# Fitting a nanobody to a Bacteroides DUF4248 protein

A site that mixes aromatic rings, charged side chains and exposed backbone poses a chemical problem: a binder must cover the greasy parts without stranding polar groups away from water. Here the site belongs to a DUF4248 domain-containing protein from Bacteroides, and the binder is a 114-residue nanobody. All structures and outcomes come from computation, not from experiment.

Target sequence: MKEEKSTFTVRSYTKSELAHLYNPQLTLKNATQVLRRWILHNSELYAGLVHLGYQDRNRIFTPRQVQEIINYLGEP

Starting nanobody: QVQLQESGGGLVQAGGSLRLSCAASGSIDDNSMAGWYRQAPGKQREFVAISLRKHGNAAGSVKGRFTISRDNAKNTVYLQMNSLEPEDTAVYYCNVMDVTGSYWGQGTQVTVSA

Backbone model:
Amino acid sequence: MKEEKSTFTVRSYTKSELAHLYNPQLTLKNATQVLRRWILHNSELYAGLVHLGYQDRNRIFTPRQVQEIINYLGEP
Amino acid sequence: QVQLQESGGGLVQAGGSLRLSCAASGSIDDNSMAGWYRQAPGKQREFVAISLRKHGNAAGSVKGRFTISRDNAKNTVYLQMNSLEPEDTAVYYCNVMDVTGSYWGQGTQVTVSA
Repeated sequence: MKEEKSTFTVRSYTKSELAHLYNPQLTLKNATQVLRRWILHNSELYAGLVHLGYQDRNRIFTPRQVQEIINYLGEP
Repeated sequence: QVQLQESGGGLVQAGGSLRLSCAASGSIDDNSMAGWYRQAPGKQREFVAISLRKHGNAAGSVKGRFTISRDNAKNTVYLQMNSLEPEDTAVYYCNVMDVTGSYWGQGTQVTVSA
């Protein structure tokens, strides 16, 4: 069953914020590690993020990077 | 530890279809990412398709022709390949990632003749 309206908004998120939305049952640390693994394992997604200015040391995904993530992974 | 076994590969004429299956030895749930990758001789392994929860996406080169699906009750991941081209010839690998790690199958050969 779906919620009647999406609660997810494309905007900037910290890595830990977005990761926790995908895996709210995990700690922030573990959720962040899982999201990183999902991104790095998908070379097309990772290359797209880098093209949009992403670097591994960044703490924040920009709105365009968030859109790219959800195109591959779906909304949290 | 999850073990994966692919099946459904083979020889097929261009324009044909194949359905690949990937049986997992452990449970696949909504938090497991499933995917298909392929490697042609002399090339690096490349992304083909992924599924997370209800969402699926495919690489641009196969979009519209290949569809990933999953049946968590059967611990199985599928890749429906339509309109096959000789360029799709490769060994196809199933991948599952969960909180414990990333697991790969041994691969199944798909050969598309002109």

Numbering runs sequentially along each chain, not by an antibody scheme. Each mutant is compared with the parent sequence, the best binder design so far.

## Mutant 1

In the binder, Met33 of the CDR1 loop rests against target Trp38 and Leu73, while Gly101 of CDR3 grazes target Arg37. What is the predicted effect of Met33Tyr with Gly101Glu on binding?

Neutral, so neither edit is kept. Tyr33 trades Leu73 for target His41, and Glu101 stays marginal, so gains and losses may cancel.

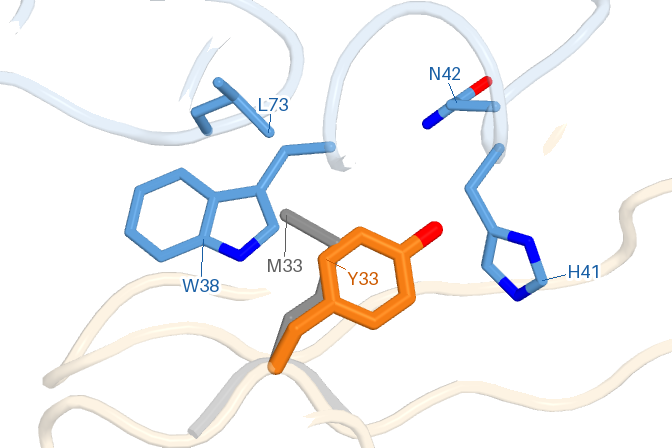
Met33Tyr, with the old side chain gray, the new one orange, and target Trp38, His41, Asn42 and Leu73 blue. Throughout, dashed lines are the polar contacts of just the one model drawn; the text counts only contacts that most of the models share.

## Mutant 2

His55 in CDR2 hydrogen-bonds to the target's Asn71 backbone and lies against its Leu73 and Gly74. Val99 in CDR3 touches target Leu26. Would His55Arg with Val99Ala make the binder better?

Probably not; it looks worse and is dropped. No reliable bound arrangement emerges, so contacts cannot explain why.

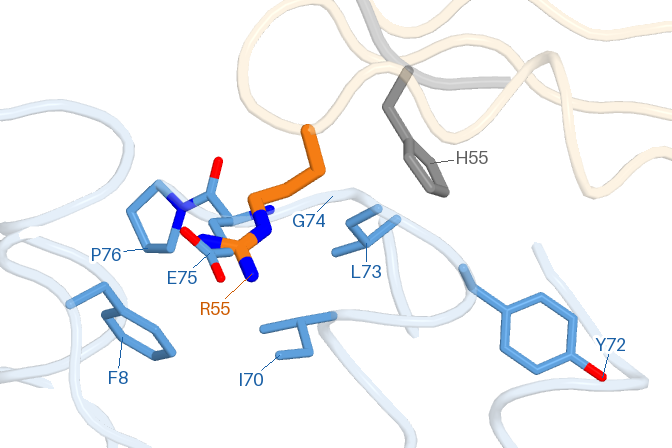
His55Arg laid onto the parent's pose, near target Ile70, Tyr72, Leu73 and Gly74.

## Mutant 3

Val99Thr puts a hydroxyl on the side chain touching target Leu26. Is this mutant predicted to bind more strongly?

No, it appears comparable, and the parent sequence stays. Thr99 gives up Leu26 while its backbone hydrogen-bonds to target Arg37, perhaps an even exchange.

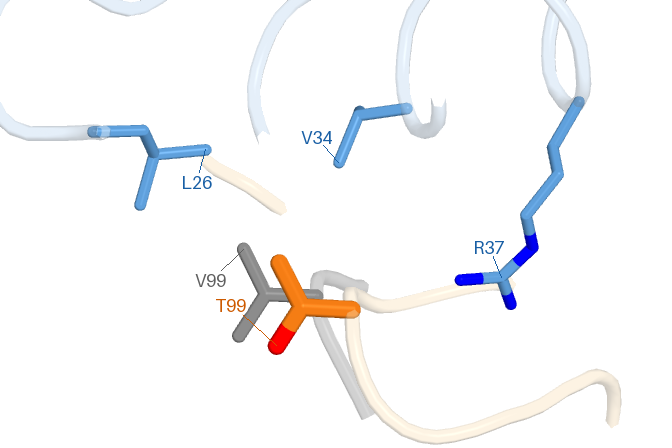
Val99Thr with target Leu26, Val34 and Arg37.

## Mutant 4

Binder Ala34 in CDR1 has no lasting target contact, and Gly101 only brushes target Arg37. What is the computed effect of Ala34Val with Gly101Asp on binding?

Positive, and both edits are kept. The backbones of binder Asp101 and Val99 now hydrogen-bond to Arg37, suggesting a better-seated CDR3. Val34 stays off the target but could help indirectly.

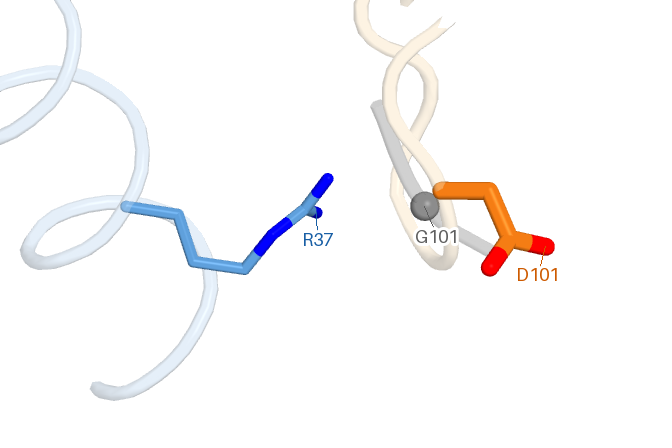
Gly101Asp beside target Arg37.

## Mutant 5

His55 holds the target's Asn71 backbone, while Ser102 in CDR3 skims target Arg37 and His41. Would His55Ile with Ser102Thr improve the binder?

Probably not; the prediction is worse, and neither is kept. The pose is too uncertain to read, though isoleucine cannot supply histidine's side-chain hydrogen bond.

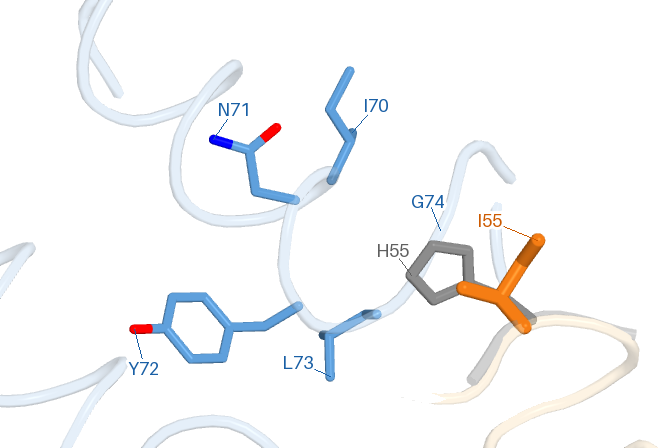
His55Ile along target Ile70 to Gly74.

## Mutant 6

His55Tyr alone changes the ring that meets target Asn71, Leu73 and Gly74. Is this mutant predicted to bind more strongly?

No, it appears to bind more weakly, so His55 stays. Tyrosine preserves the hydrogen bond and adds packing against target Asn71 and Tyr72, so the contacts leave the decline unexplained.

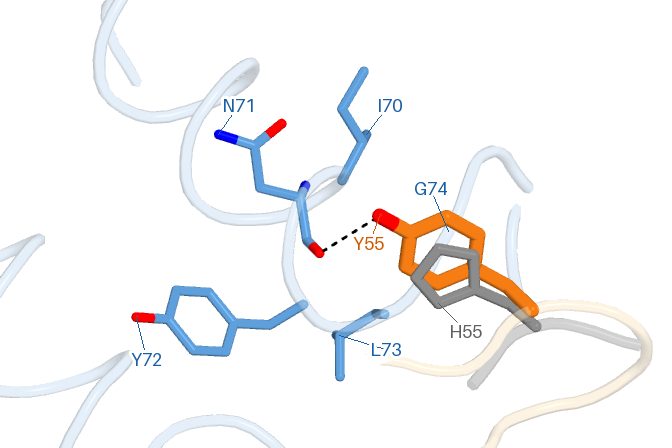
His55Tyr along target Ile70 to Gly74.

## Mutant 7

Leu52 in CDR2 sits against target Tyr22 and Trp38. What is the predicted effect of Leu52Arg on binding?

Positive, and it joins the parent sequence. Arg52 retains that packing and hydrogen-bonds to the target backbone at Leu73 and Glu75. Its hydrocarbon stem probably stands in for leucine while its tip reaches backbone carbonyls. Nearby, binder Asn31 gains a hydrogen bond to target Asn23.

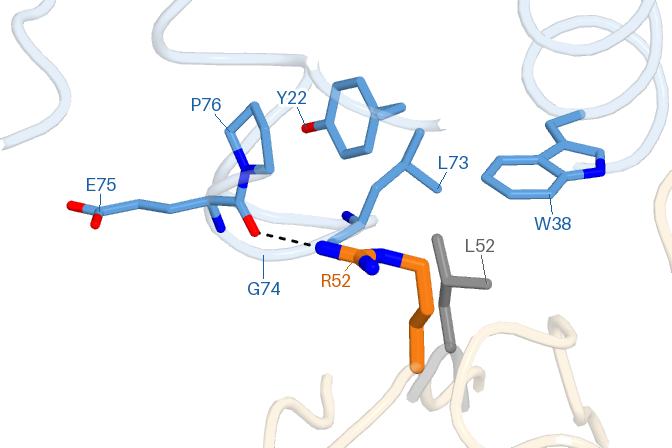
Leu52Arg among target Tyr22, Trp38, Leu73 and Glu75.

## Mutant 8

Met33 touches target Trp38 and Leu73, Val99 meets target Leu26, Val34 and Arg37, and Ser102 grazes target His41. Would Met33Val, Val99Thr and Ser102Asp together make the binder better?

Probably, yes; it looks far better, and all three carry forward. Val33 and Thr99 keep their predecessors' partners. Asp102 forms a salt bridge with Arg37 and rests against His41, hydrogen-bonding to it. These polar contacts and a more compact residue 33 may both help, but their shares cannot be separated.

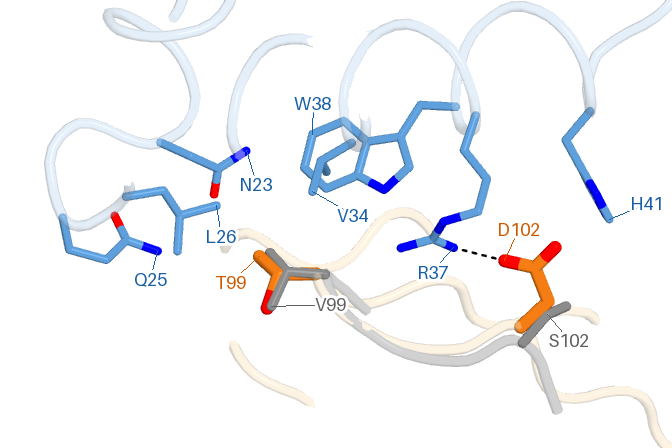
Val99Thr and Ser102Asp with target Leu26, Val34, Arg37 and His41.

## Mutant 9

Val33 contacts target Trp38 and Leu73. In CDR3, the Asp98 backbone hydrogen-bonds to target Arg37 and Trp38, and Asp102 engages target Arg37 and His41. Is the mutant with Val33Gly, Asp98Gln and Asp102Glu predicted to bind more strongly?

No, it appears far weaker and is discarded. Gly33 hardly reaches Trp38, Gln98 disengages, and Glu102 keeps His41 without the salt bridge. Lost packing and a displaced CDR3 plausibly add up.

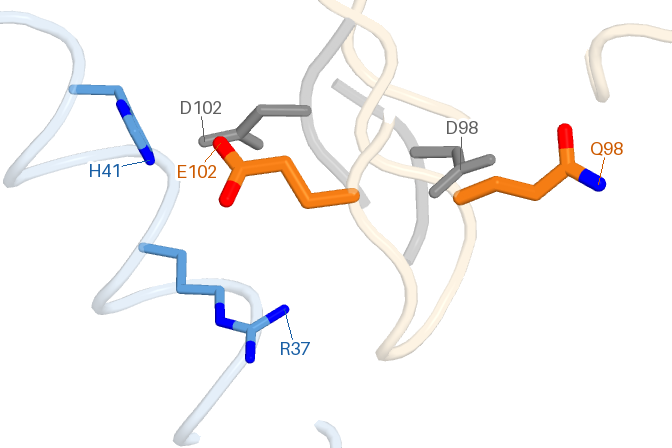
Asp102Glu and Asp98Gln with target Arg37 and His41.

## Mutant 10

Asn31 in CDR1 hydrogen-bonds to the target's Asn23 and Tyr22 backbone, and Arg53 in CDR2 to its Pro76 backbone. What is the modelled effect of Asn31Val with Arg53Gly on binding?

Negative, so the parent sequence stands. Val31 merely brushes target Trp38, and Gly53 makes no stable contact. The missing hydrogen bonds are the likely cost.

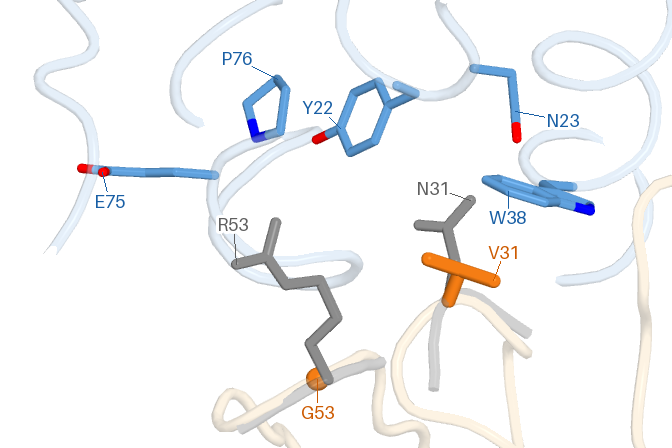
Asn31Val and Arg53Gly with target Tyr22, Asn23, Trp38 and Pro76.

## Mutant 11

Gly56 in CDR2 has no steady partner, and Thr100 in CDR3 only skims target Arg37. Would Gly56Thr with Thr100Val make the binder better?

Probably, yes, and both are adopted. Neither gains a contact, although binder Asp102 now also packs against Arg37, and binder Tyr37 and Asn95 lose contacts with target His41. An effect on loop shape is possible, but the contacts offer no clear explanation.

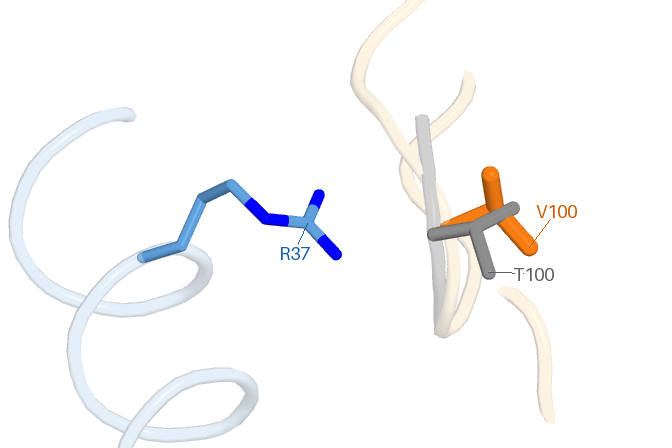
Thr100Val beside target Arg37.

## Mutant 12

Ala59 in CDR2 grazes target Glu44, and Met97 in CDR3 leans on target Trp38. Is the mutant with Ala59Ile and Met97Phe expected to bind more strongly?

No, it appears weaker and is set aside. Ile59 remains peripheral, while Phe97 keeps Trp38 and adds target His41. The contacts show no cause, though a rigid ring may fit less comfortably than flexible methionine.

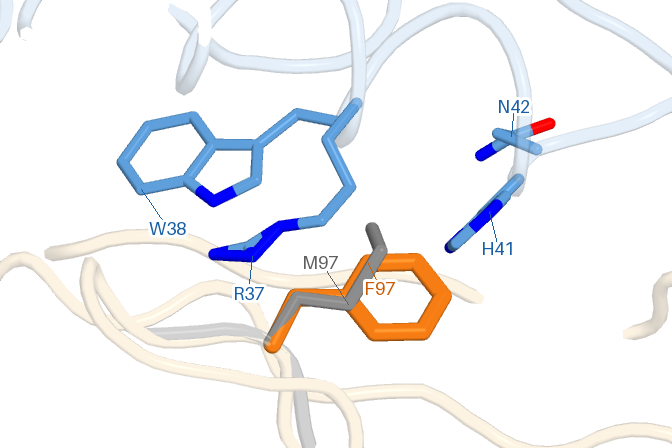
Met97Phe with target Arg37, Trp38, His41 and Asn42.

## Mutant 13

Met97 lies on target Trp38, and the Asp101 backbone hydrogen-bonds to target Arg37. What is the predicted effect of Met97Phe with Asp101Trp on binding?

Negative; neither is retained. Phe97 spreads over target Arg37, Trp38 and His41, but Trp101 scarcely meets Arg37, and binder Asp98 and Asp102 also lose interactions with it. The added bulk probably unsettles CDR3.

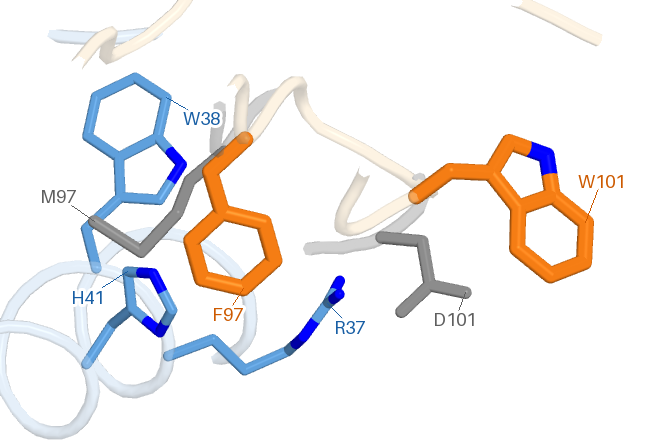
Met97Phe and Asp101Trp with target Arg37, Trp38 and His41.

## Mutant 14

The backbones of Asp98 and Asp101 hydrogen-bond to target Arg37, and that of Asp98 also to target Trp38. Would Asp98Gln with Asp101Phe improve the binder?

Probably not; it looks worse, and the aspartates stay. Those bonds disappear, and binder Thr99 loses its hold too. The aspartate side chains may therefore help position the loop's backbone.

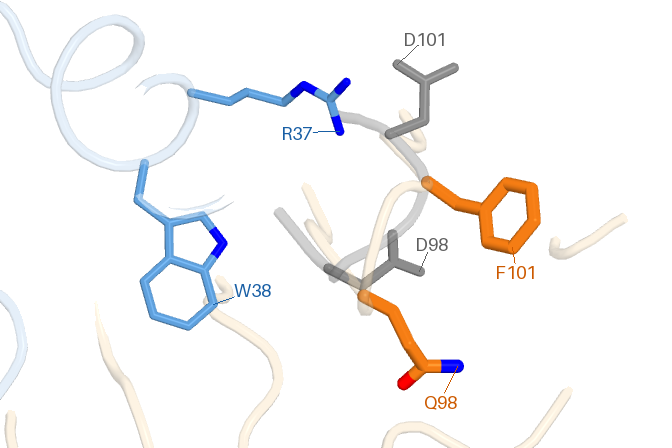
Asp98Gln and Asp101Phe with target Arg37 and Trp38.

## Mutant 15

Arg52 lies against target Tyr22 and Leu73 and hydrogen-bonds to the target backbone at Leu73 and Glu75. Is the Arg52Lys mutant predicted to bind more strongly?

No, it appears to bind more weakly, so arginine remains. Lysine touches target Trp38 and Leu73 but loses the hydrogen bonds. Positive charge alone seems insufficient without arginine's reach and broad hydrogen-bonding tip.

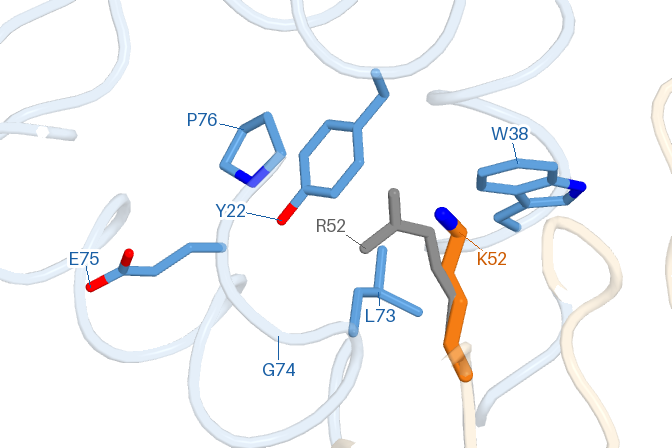
Arg52Lys among target Tyr22, Trp38, Leu73 and Glu75.

## Mutant 16

Ile50 in CDR2 touches target Tyr72. Thr99 nestles against target Leu26 and Val34, its backbone bonded to target Arg37. What is the computed effect of Ile50Trp with Thr99Gln on binding?

Strongly negative, and both are dropped. Trp50 reaches further, to target Asn42, Leu45 and Leu73, but binder Val33 and Arg52 lose their packing against Leu73. Gln99 keeps only Leu26. The larger residues may displace contacts that already fit.

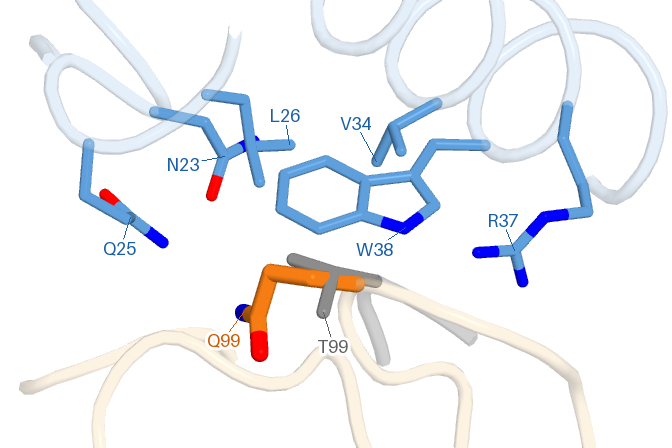
Thr99Gln with target Leu26, Val34 and Arg37.

## Mutant 17

Val33 sits against target Trp38 and Leu73. Would Val33Phe make the binder better?

Probably not; it looks far worse, and valine stays. Phe33 has the same partners, but binder Asn31 and Arg52 lose hydrogen bonds to the target backbone, and binder Ile50 leaves target Tyr72. The ring probably crowds its neighbours. Tyrosine's neutral showing in mutant 1 comes against methionine, in a setting without Arg52.

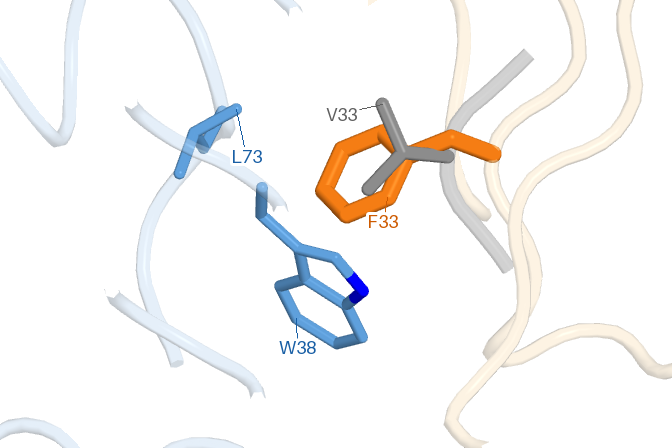
Val33Phe with target Trp38 and Leu73.

## Mutant 18

Asp102 makes a salt bridge with target Arg37 and a hydrogen bond with target His41. Is the Asp102Asn mutant predicted to bind more strongly?

No, it appears comparable, and the parent sequence is unchanged. Asn102 touches and hydrogen-bonds to both residues, suggesting that size and polarity matter more here than charge.

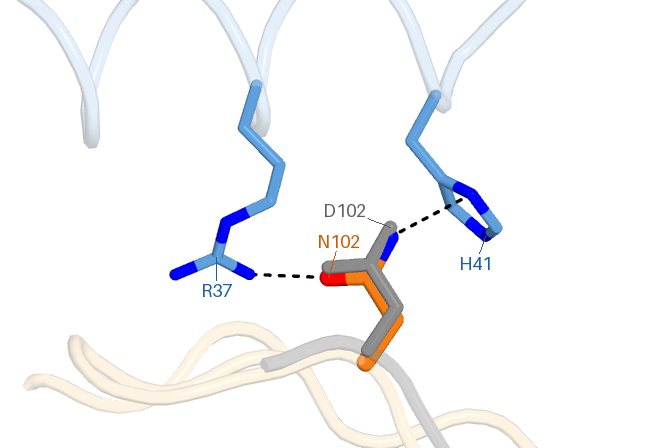
Asp102Asn with target Arg37 and His41.

## Mutant 19

Asn31 hydrogen-bonds to target Tyr22 and Asn23, and the Asp98 backbone to target Arg37 and Trp38. What is the predicted effect of Asn31Thr with Asp98Thr on binding?

Negative, so neither is kept. Thr98 preserves the backbone bonds, whereas Thr31 loses its partners and only grazes Trp38. That points toward position 31 without isolating it.

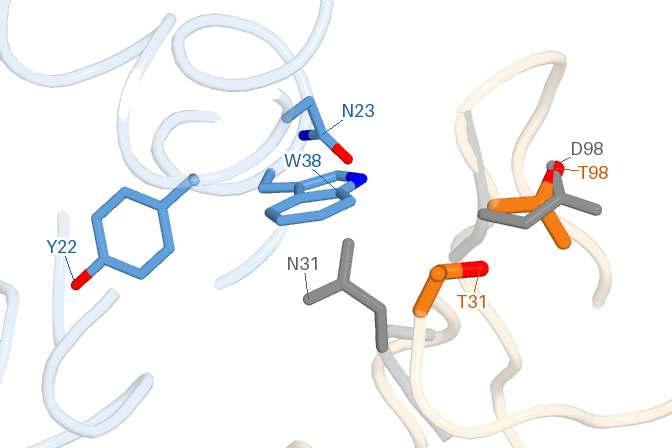
Asp98Thr and Asn31Thr with target Tyr22, Asn23 and Trp38.

## What this target wants

The best design is mutant 11, predicted to bind far better than the start, with a confidently modelled interface. It carries Met33Val, Ala34Val, Leu52Arg, Gly56Thr, Val99Thr, Thr100Val, Gly101Asp and Ser102Asp.

Its sequence: QVQLQESGGGLVQAGGSLRLSCAASGSIDDNSVVGWYRQAPGKQREFVAISRRKHTNAAGSVKGRFTISRDNAKNTVYLQMNSLEPEDTAVYYCNVMDTVDDYWGQGTQVTVSA

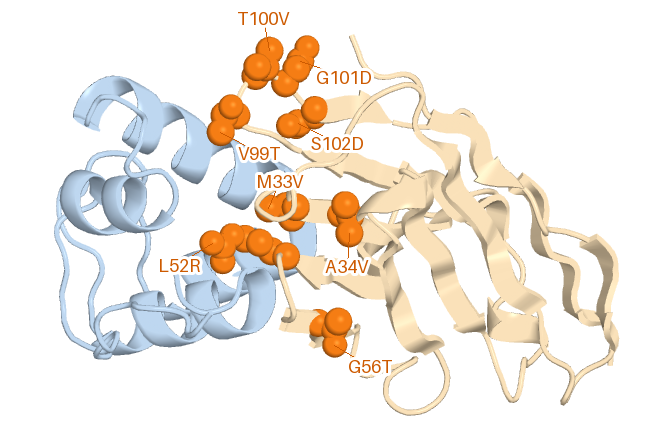
The final complex, with the target pale blue, the binder pale orange and side chains that differ from the start as orange spheres.

The predictions favor binder side chains that hydrogen-bond to the target's exposed backbone: Arg52 to Leu73 and Glu75, His55 to Ile70 and Asn71, and Asn31 to Tyr22. Single edits support the arginine and histidine, while the asparagine's case rests on paired edits. Binder Tyr37, Phe47 and Asn57 also contact the target but are untested.

Against target Trp38, Tyr72 and Leu73, the favored binder residues are the nonpolar, non-aromatic Val33, Ile50 and Met97. CDR3 does best when its backbone at Asp98, Thr99 and Asp101 engages target Arg37, with a short polar side chain at 102, aspartate or asparagine, spanning target Arg37 and His41.

The predictions argue against lysine at binder position 52, tyrosine at 55 and phenylalanine at 33. Combined edits also caution against glycine at 33, glutamine at 98 or 99, and large rings at 50, 97 or 101. Extra contact from a bigger side chain seems a poor trade when it disturbs the hydrogen bonds around it.